Mutating an antibody Fv against a Brevundimonas RelE/ParE family toxin

The target, a type II toxin-antitoxin system toxin from an unclassified Brevundimonas (possibly one domain of it): MAKLRVSRAARADMRGLFRQSVEMFGLRQADAYVASLQDTLDLIATYPKSNRERDDTAPPVRVHPHRAHVIVYALNDQGVLVLRI

The starting antibody Fv: VH: EVKLVESGGGLVQPGGSLRLSCATSGFDINDYDMAWVRQPPGKALEWLAFIFSVGKIVTTDYSASVKGRFTISRDNSQSILYLQMNTLRAEDSATYYCARSSVDDDDDVYWGQGTLVTVSA VL: QVLMTQTPLSLPVSLGDQASISCRSSQSLVDYDGDTYLEWYLQKPGQSPKLLIYKVSNRASGVPDRFSGSGSGTDFTLKISRVEAEDLGVYYCFQDTHDPLTFGGGTKLEIK

Co-folded model of the target and the binder:
């Protein structure tokens, strides 16, 4: 399982998604959404190369879908860095 | 008004343990990244650990110098941030600060006044 | 680990002088989002550090406009256009682009 870090921007994205989910669906559903998001992050950390590296970005990134959102991450020698969600 | 107050510092023997507390008020610590930073007497600042949370999910990270020996945690009901320090060494002697970390486009960085830890035989 | 090298280690000045402090990082501090997470802190004697500058050049709330930050990539500068007595202390640069987060070694601004 690769080390996974969450960037400043991605941490803000996660808080925003949680806040929006609470407003739209309530706390229980928001907690469930964030828990499912964490499961997806764990999957990425386990199989970080399963998503192909995009050649249309600079610097190159990988993407993984999660429900209505996309997890954008980079893979380097220090592990996975989540850039955006 | 945002306030952070550290406590729990003192004199401890090498190999001993100590738990630092950071009492917070004026904000919900669950909404912010929180950190511990230390400063040995007369030396530079050293970042030690941070805690990030969203909903019930909590993630922590540590500097290599303290990983495996120190644990950052929090109690949301009491608005307290903790640093559990185990297997203390002389080089851990420092003033320890808690901080609310900055986020994008903001100047919302706040530090406590610090608590002194002295590790001495 | 990103090394943050500050120069000079000590900067003696007269009140009213301009002061210039350098910070150089061992790796680029430009993040994937295009922003550069380089901060400057001032620690006055007997006090905790206070944020002066974030994202290279943005002054924190309440920081006088005599403080300015500049630079890019690996090379950064903090300037104080007219030093006042309240500006004395130790200045630290800090990077939040790379884990682990790291501070520079500090620059002491003092009266000659």
């Amino acid at each position: 399982m690769a080390k996974l870090r969450v960037s400043r921007a991605a941490r803000a994205d996660m808080r925003g998604l949680f806040r929006q989910s609470v407003e739209m669906f309530g706390l229980r559903q928001a907690d469930a959404y964030v828990a499912s998001l964490q499961d997806t992050l764990d999957l990425i950390a386990t199989y970080p190369k399963s998503n192909r590296e995009r050649d249309d970005t600079a610097p190159p990134v990988r993407v993984h879908p999660h429900r209505a959102h996309v997890i954008v991450y980079a893979l380097n020698d220090q592990g996975v860095l989540v850039l955006r969600i | 008004e945002v306030k952070l107050v550290e406590s729990g510092g003192g004199l401890v023997q090498p190999g001993g343990s100590l738990r630092l507390s950071c009492a917070t008020s004026g904000f919900d610590i669950n909404d912010y990244d929180m950190a511990w930073v230390r400063q040995p007497p007369g030396k530079a600042l050293e970042w030690l650990a941070f805690i990030f949370s969203v909903g019930k999910i909590v993630t922590t990270d540590y500097s290599a110098s303290v990983k495996g020996r120190f644990t950052i945690s929090r109690d949301n009901s009491q608005s307290i941030l903790y640093l559990q320090m185990n297997t203390l060494r002389a080089e851990d002697s420092a003033t320890y600060y808690c901080a609310r970390s900055s986020v994008d486009d903001d100047d919302d960085v706040y530090w406590g006044q610090g608590t002194l830890v002295t590790v001495s035989a | 680990q990103v090394l943050m090298t500050q120069t000079p280690l000590s900067l003696p000045v007269s009140l009213g002088d301009q002061a210039s402090i350098s910070c150089r990082s061992s790796q680029s501090l430009v993040d994937y989002d295009g922003d550069t997470y380089l901060e400057w802190y001032l620690q006055k004697p007997g006090q905790s550090p206070k944020l002066l500058i974030y994202k290279v050049s943005n002054r924190a709330s309440g920081v006088p406009d005599r403080f300015s930050g500049s630079g890019s990539g690996t090379d950064f500068t903090l300037k104080i256009s007219r030093v006042e007595a309240e500006d004395l202390g130790v200045y630290y640069c800090f990077q939040d682009t790379h884990d682990p987060l790291t501070f520079g070694g500090g620059t002491k601004l003092e009266i000659k």

The site centered on an arginine-rich helix bearing R8, R11, M14 and R15, with V34 and Q38 on another helical stretch and R5 and L83 on strands. Antibody residues carry H: or L: for the heavy or light chain, target residues have no prefix, and numbering is sequential along each chain. All structures and binding effects here were computed, not measured.

The first design combined H:F52K and H:V103Q. In CDR-H2, H:F52 had packed against R11, M14 and R15, while H:V103 in CDR-H3 only grazed R8. Computed binding went down, and no reliable pose emerged. Trading a ring for a positive charge between two arginines may have been costly, though the mutations were not separated.

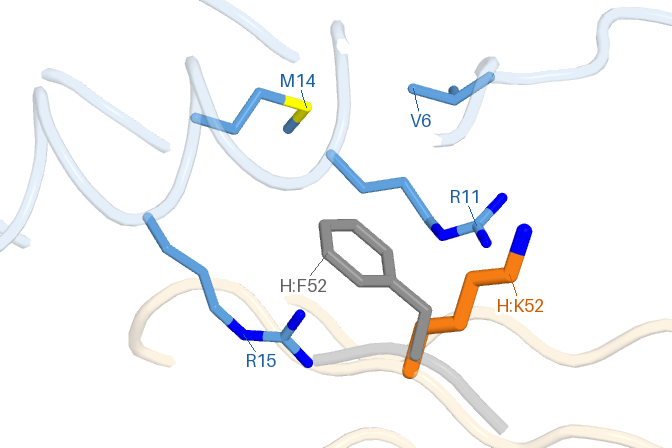
H:F52K overlaid on the earlier pose near R11, M14 and R15, with the old side chain gray, the new one orange and target residues blue. Only one of the repeated predictions is pictured each time, with dashes for its possible hydrogen bonds; the text counts only contacts that most of the models share.

Next came H:G55K, H:I57S and L:Y32L. H:G55 had brushed F18 and D31, H:I57 lay against V34 and Q38, and L:Y32 in CDR-L1 covered P59, L81 and L83. This was a poorer predicted binder that could not be placed with confidence. Shrinking two large side chains plausibly gave up hydrophobic contact.

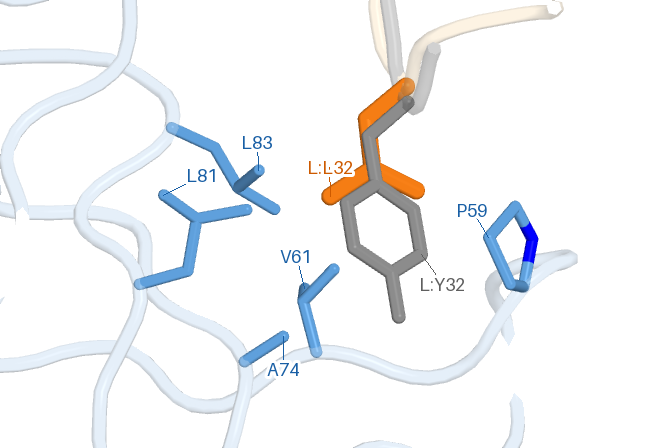
L:Y32L overlaid on the earlier pose near P59, L81 and L83.

L:D35N neutralized a CDR-L1 aspartate that had no consistent contact with the target. It was predicted to be harmless but no gain, and was not kept. The asparagine made no lasting contact either.

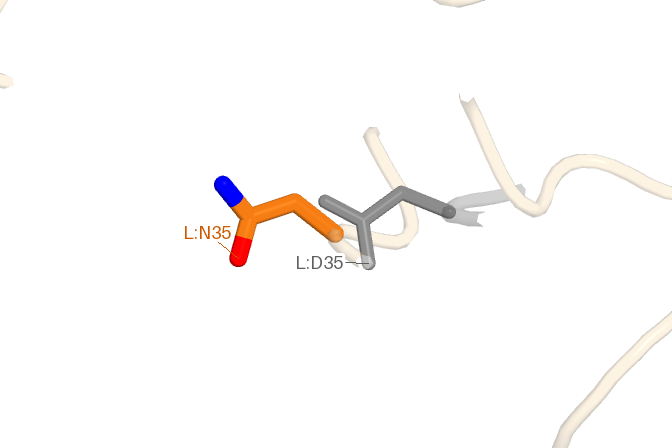
L:D35N, with no target residue close enough to draw.

H:D104L and L:D33A replaced aspartates in CDR-H3 and CDR-L1 that had only skimmed R8 and A9, respectively. Computed binding went up, and this became the running best. H:L104 packed against A12, R15 and R19, and L:A33 against R84. H:V103 also reached R11, while L:Y32 exchanged P59 for V61 and V72. Arginine has a hydrocarbon stem below its charged tip, so nonpolar groups probably suited these spots better than acids making little contact. Neither mutation was tested alone.

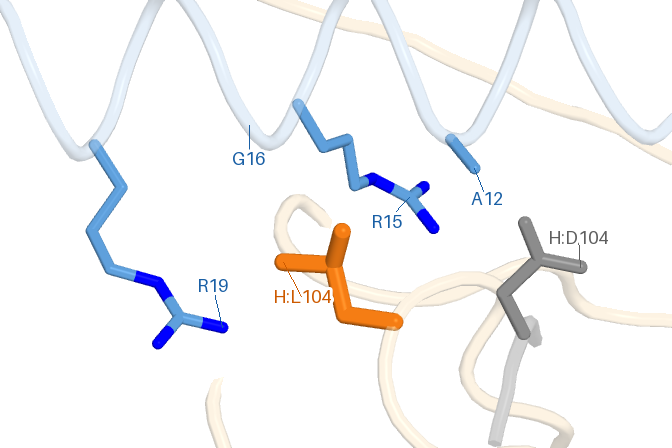
H:D104L with A12, R15, G16 and R19.

On that background came H:F52I, H:S102R and L:Y37L. H:F52 sat against R11, M14 and R15, H:S102 lightly touched R8, and L:Y37 packed on R8. Computed binding went down sharply, leaving no dependable pose. Two rings that had rested on arginines were gone and a positive charge was added near R8, any of which could have contributed.

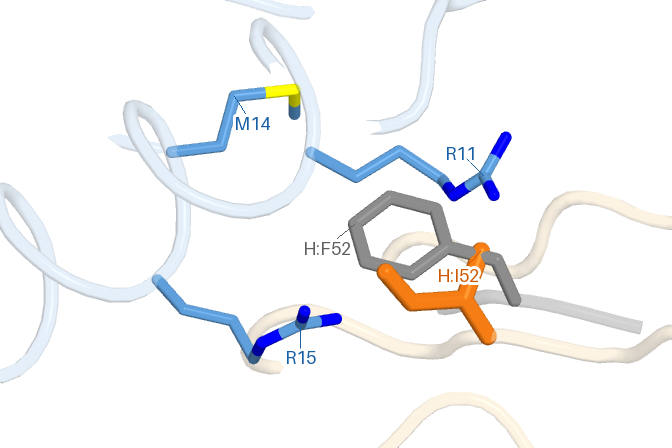
H:F52I with R11, M14 and R15.

H:D33N and L:D99W changed two salt-bridging residues: H:D33 in CDR-H1 had paired with R11 and R15, and L:D99 in CDR-L3 with R5. The result was a much poorer predicted binder whose position was uncertain. Asparagine keeps the shape of aspartate but not its charge, so losing the double bridge was a likely cause, although the bulky tryptophan may also have interfered.

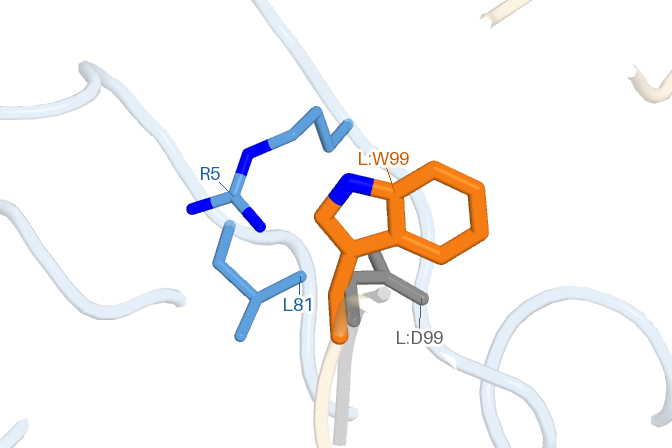
L:D99W overlaid on the earlier pose near R5 and L81.

Another design carried H:K56R, H:I57T and H:V103W. H:K56 had just reached V34, H:I57 packed on M14, V34, L37 and Q38, and H:V103 nestled among R8, R11, A12 and R15. Together they were predicted to be harmful. H:R56 gained a backbone-mediated hydrogen bond with D31, but H:T57 kept only V34 and Q38. H:W103 lay on A12, R15 and R19, while H:L104 lost A12 and R15 and H:D106 lost its salt bridge to R8. The tryptophan seemed to displace its neighbor, and new contacts from L:E39 to R8 and L:D99 to R5 evidently did not compensate.

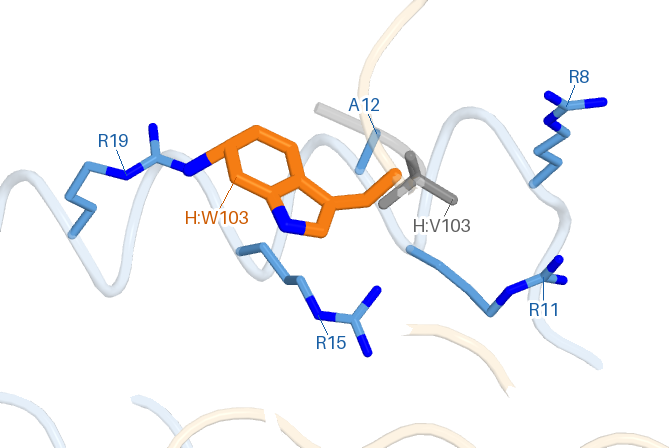
H:V103W with R8, R11, A12, R15 and R19.

H:F52Y and H:K56F altered the ring lying on R11, M14 and R15 and the lysine at the edge of V34. The pair was expected to hurt binding. H:F56 picked up Q38, but H:Y52 held only R11. Perhaps the extra hydroxyl fitted poorly, or the second ring shifted the loop.

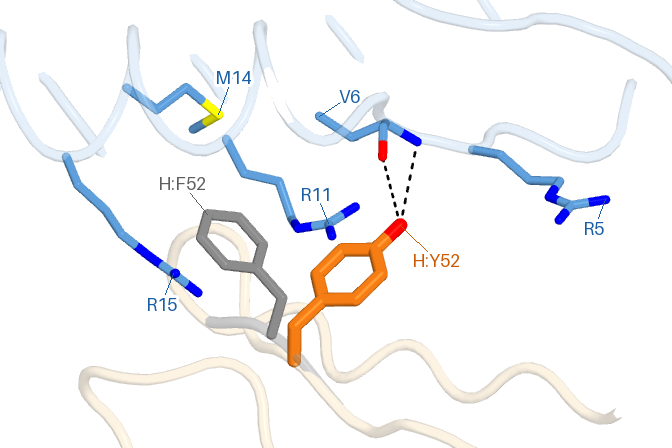
H:F52Y with R11, M14 and R15.

H:F50I was paired with L:D96F. H:F50 had packed on R11, and L:D96 in CDR-L3 had formed salt bridges with both R8 and R11. Computed binding went down. H:I50 scarcely reached R11, and L:F96 lay on R8 with no charge to pair. H:I57 and H:V103 also lost some packing, though H:S102 gained a hydrogen bond to R8 and H:L104 reached A9. Weaker support for the two arginines was the likely reason.

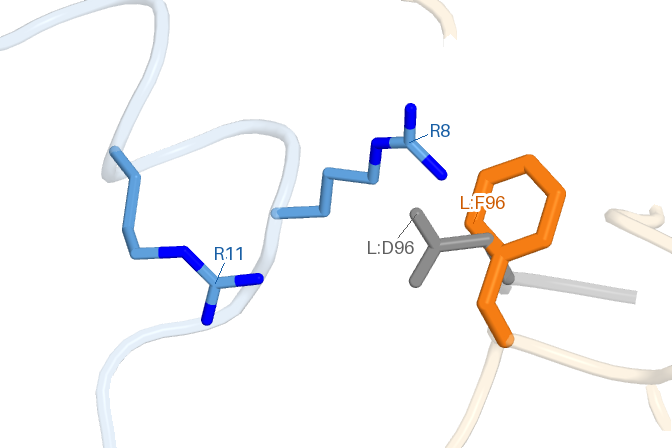
L:D96F with R8 and R11.

H:V103S put a small polar residue in place of the valine contacting R8, R11, A12 and R15. This made a poorer predicted binder. The serine only grazed R8, and although H:S102 and H:L104 found R8 and A9, H:L104 lost R15, H:D106 lost its bridge to R8 and L:A33 left R84. As a lone mutation, it suggested that nonpolar bulk here helped seat the surrounding loops.

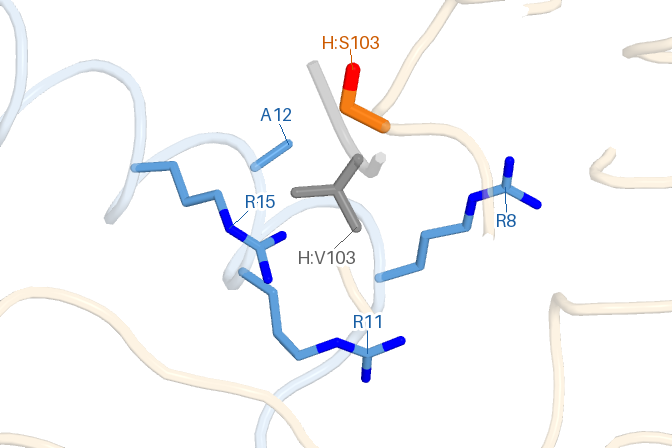
H:V103S with R8, R11, A12 and R15.

H:S53V changed a CDR-H2 residue whose backbone hydrogen-bonded to R15. Computed binding stayed about level, so the running best stood. The bond survived, as a main-chain contact can when the side chain changes, and H:N30 added another backbone bond to R15 with no evident benefit.

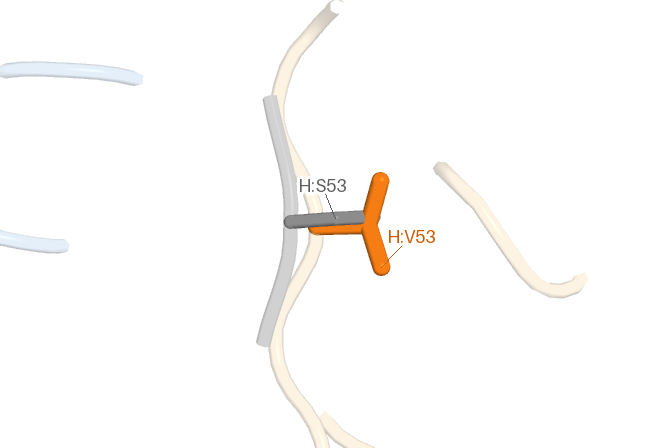
H:S53V, with no target residue near enough to show.

H:S102D arrived with L:V30L and L:D35N. The serine had been in slight contact with R8, and neither light-chain residue touched the target consistently. The combination was predicted to be helpful, and all three were carried forward. H:D102 formed a salt bridge with R15, while the other two still made no regular contact. That bridge was the most plausible explanation, especially as L:D35N had been neutral earlier, but H:S102D was never isolated.

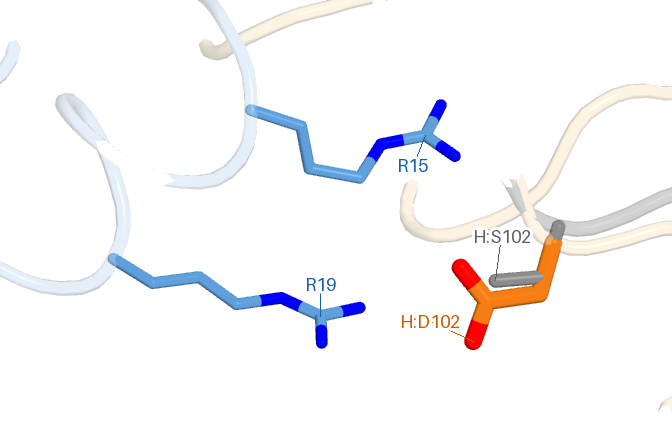
H:S102D with R15 and R19.

H:V103P replaced the valine, which at this point packed on R8, R11, A12 and R15 and had a backbone-mediated hydrogen bond with R8. It was predicted to be harmless, without improving on the running best. Proline kept that bond and the packing on R11, A12 and R15, and L:Y32 added T57. Being compact and nonpolar, proline could apparently do the valine's job where serine had not.

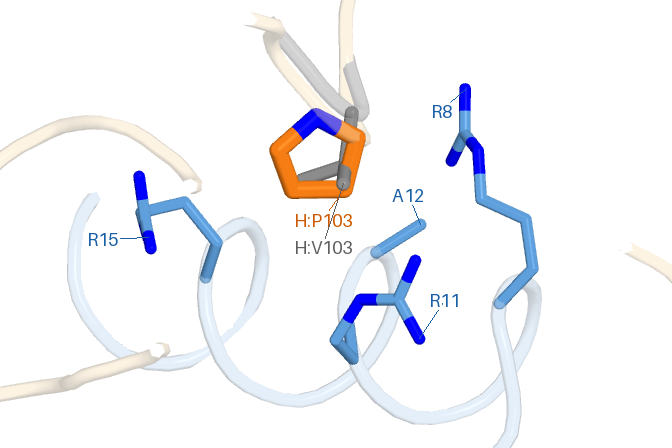
H:V103P with R8, R11, A12 and R15.

L:D99Q changed an aspartate that had earlier bridged to R5 but in the running best only brushed R5 and V6. Computed binding went up, and the mutation was kept. Glutamine packed on R5 and hydrogen-bonded to the backbone of V6. Its extra length and an amide able to donate hydrogen bonds probably suited this strand better than a poorly engaged charge.

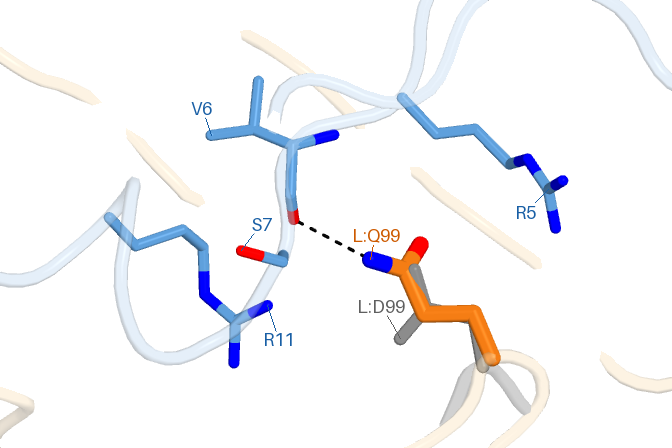
L:D99Q with R5, V6, S7 and R11.

H:S53V was then tried on the updated running best, where the serine's backbone still bonded to R15. It was expected neither to help nor to hurt, and was left out. Valine preserved the bond, again suggesting that the main chain did the work here.

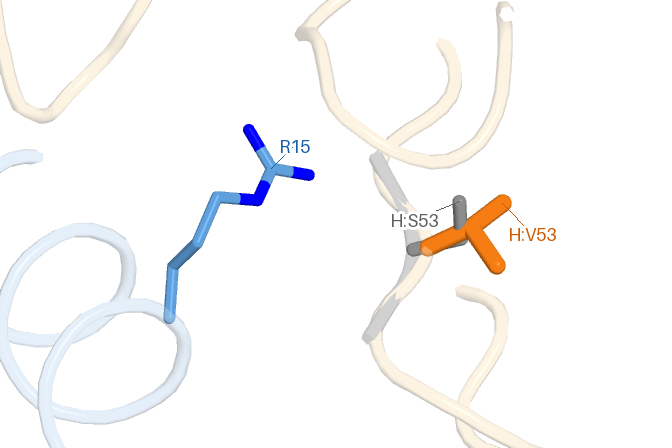
H:S53V with R15.

The best design overall carried H:S102D, H:D104L, L:V30L, L:D33A, L:D35N and L:D99Q. It was a far better predicted binder than the start, although its interface was modelled with only moderate confidence.

Its sequence: VH: EVKLVESGGGLVQPGGSLRLSCATSGFDINDYDMAWVRQPPGKALEWLAFIFSVGKIVTTDYSASVKGRFTISRDNSQSILYLQMNTLRAEDSATYYCARSDVLDDDDVYWGQGTLVTVSA VL: QVLMTQTPLSLPVSLGDQASISCRSSQSLLDYAGNTYLEWYLQKPGQSPKLLIYKVSNRASGVPDRFSGSGSGTDFTLKISRVEAEDLGVYYCFQDTHQPLTFGGGTKLEIK

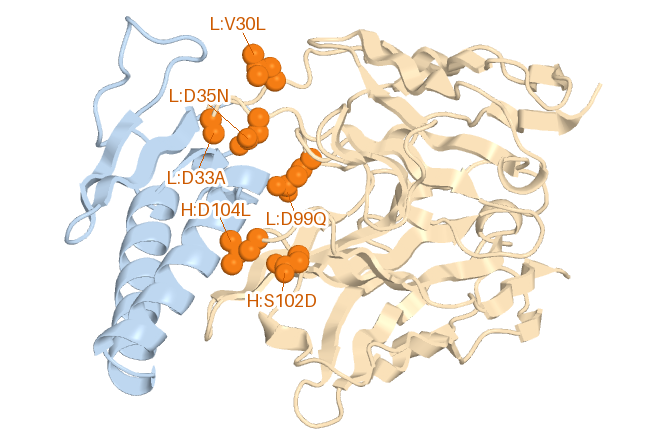
The final complex, with the target pale blue, the antibody pale orange and the side chains that differ from the start as orange spheres.

For this target, the predictions favored meeting the arginines with both charge and packing. Acids suited positions where they paired directly: H:D33 with R11 and R15, L:D96 with R8 and R11, and H:D106 with R8. H:D102 may belong with them, though its bridge to R15 was not among the final model's contacts. Where an acid barely engaged, the favored designs had leucine at H:104, alanine at L:33 and, in the clearest case, glutamine at L:99.

The models also favored a compact nonpolar residue, valine or proline, at H:103, and keeping rings at H:F50, H:F52 and L:Y37 against the arginine-rich helix. H:V54 and H:I57 covered the hydrophobic patch around M14, and L:Y32 covered V61, V72 and L83. The predictions argued against adding positive charge beside the arginines, removing the double salt bridges, altering those rings, shrinking H:I57, or putting polar or very bulky residues at H:103. Apart from serine at H:103, those cautions came from combined mutations, so they say less about any one position.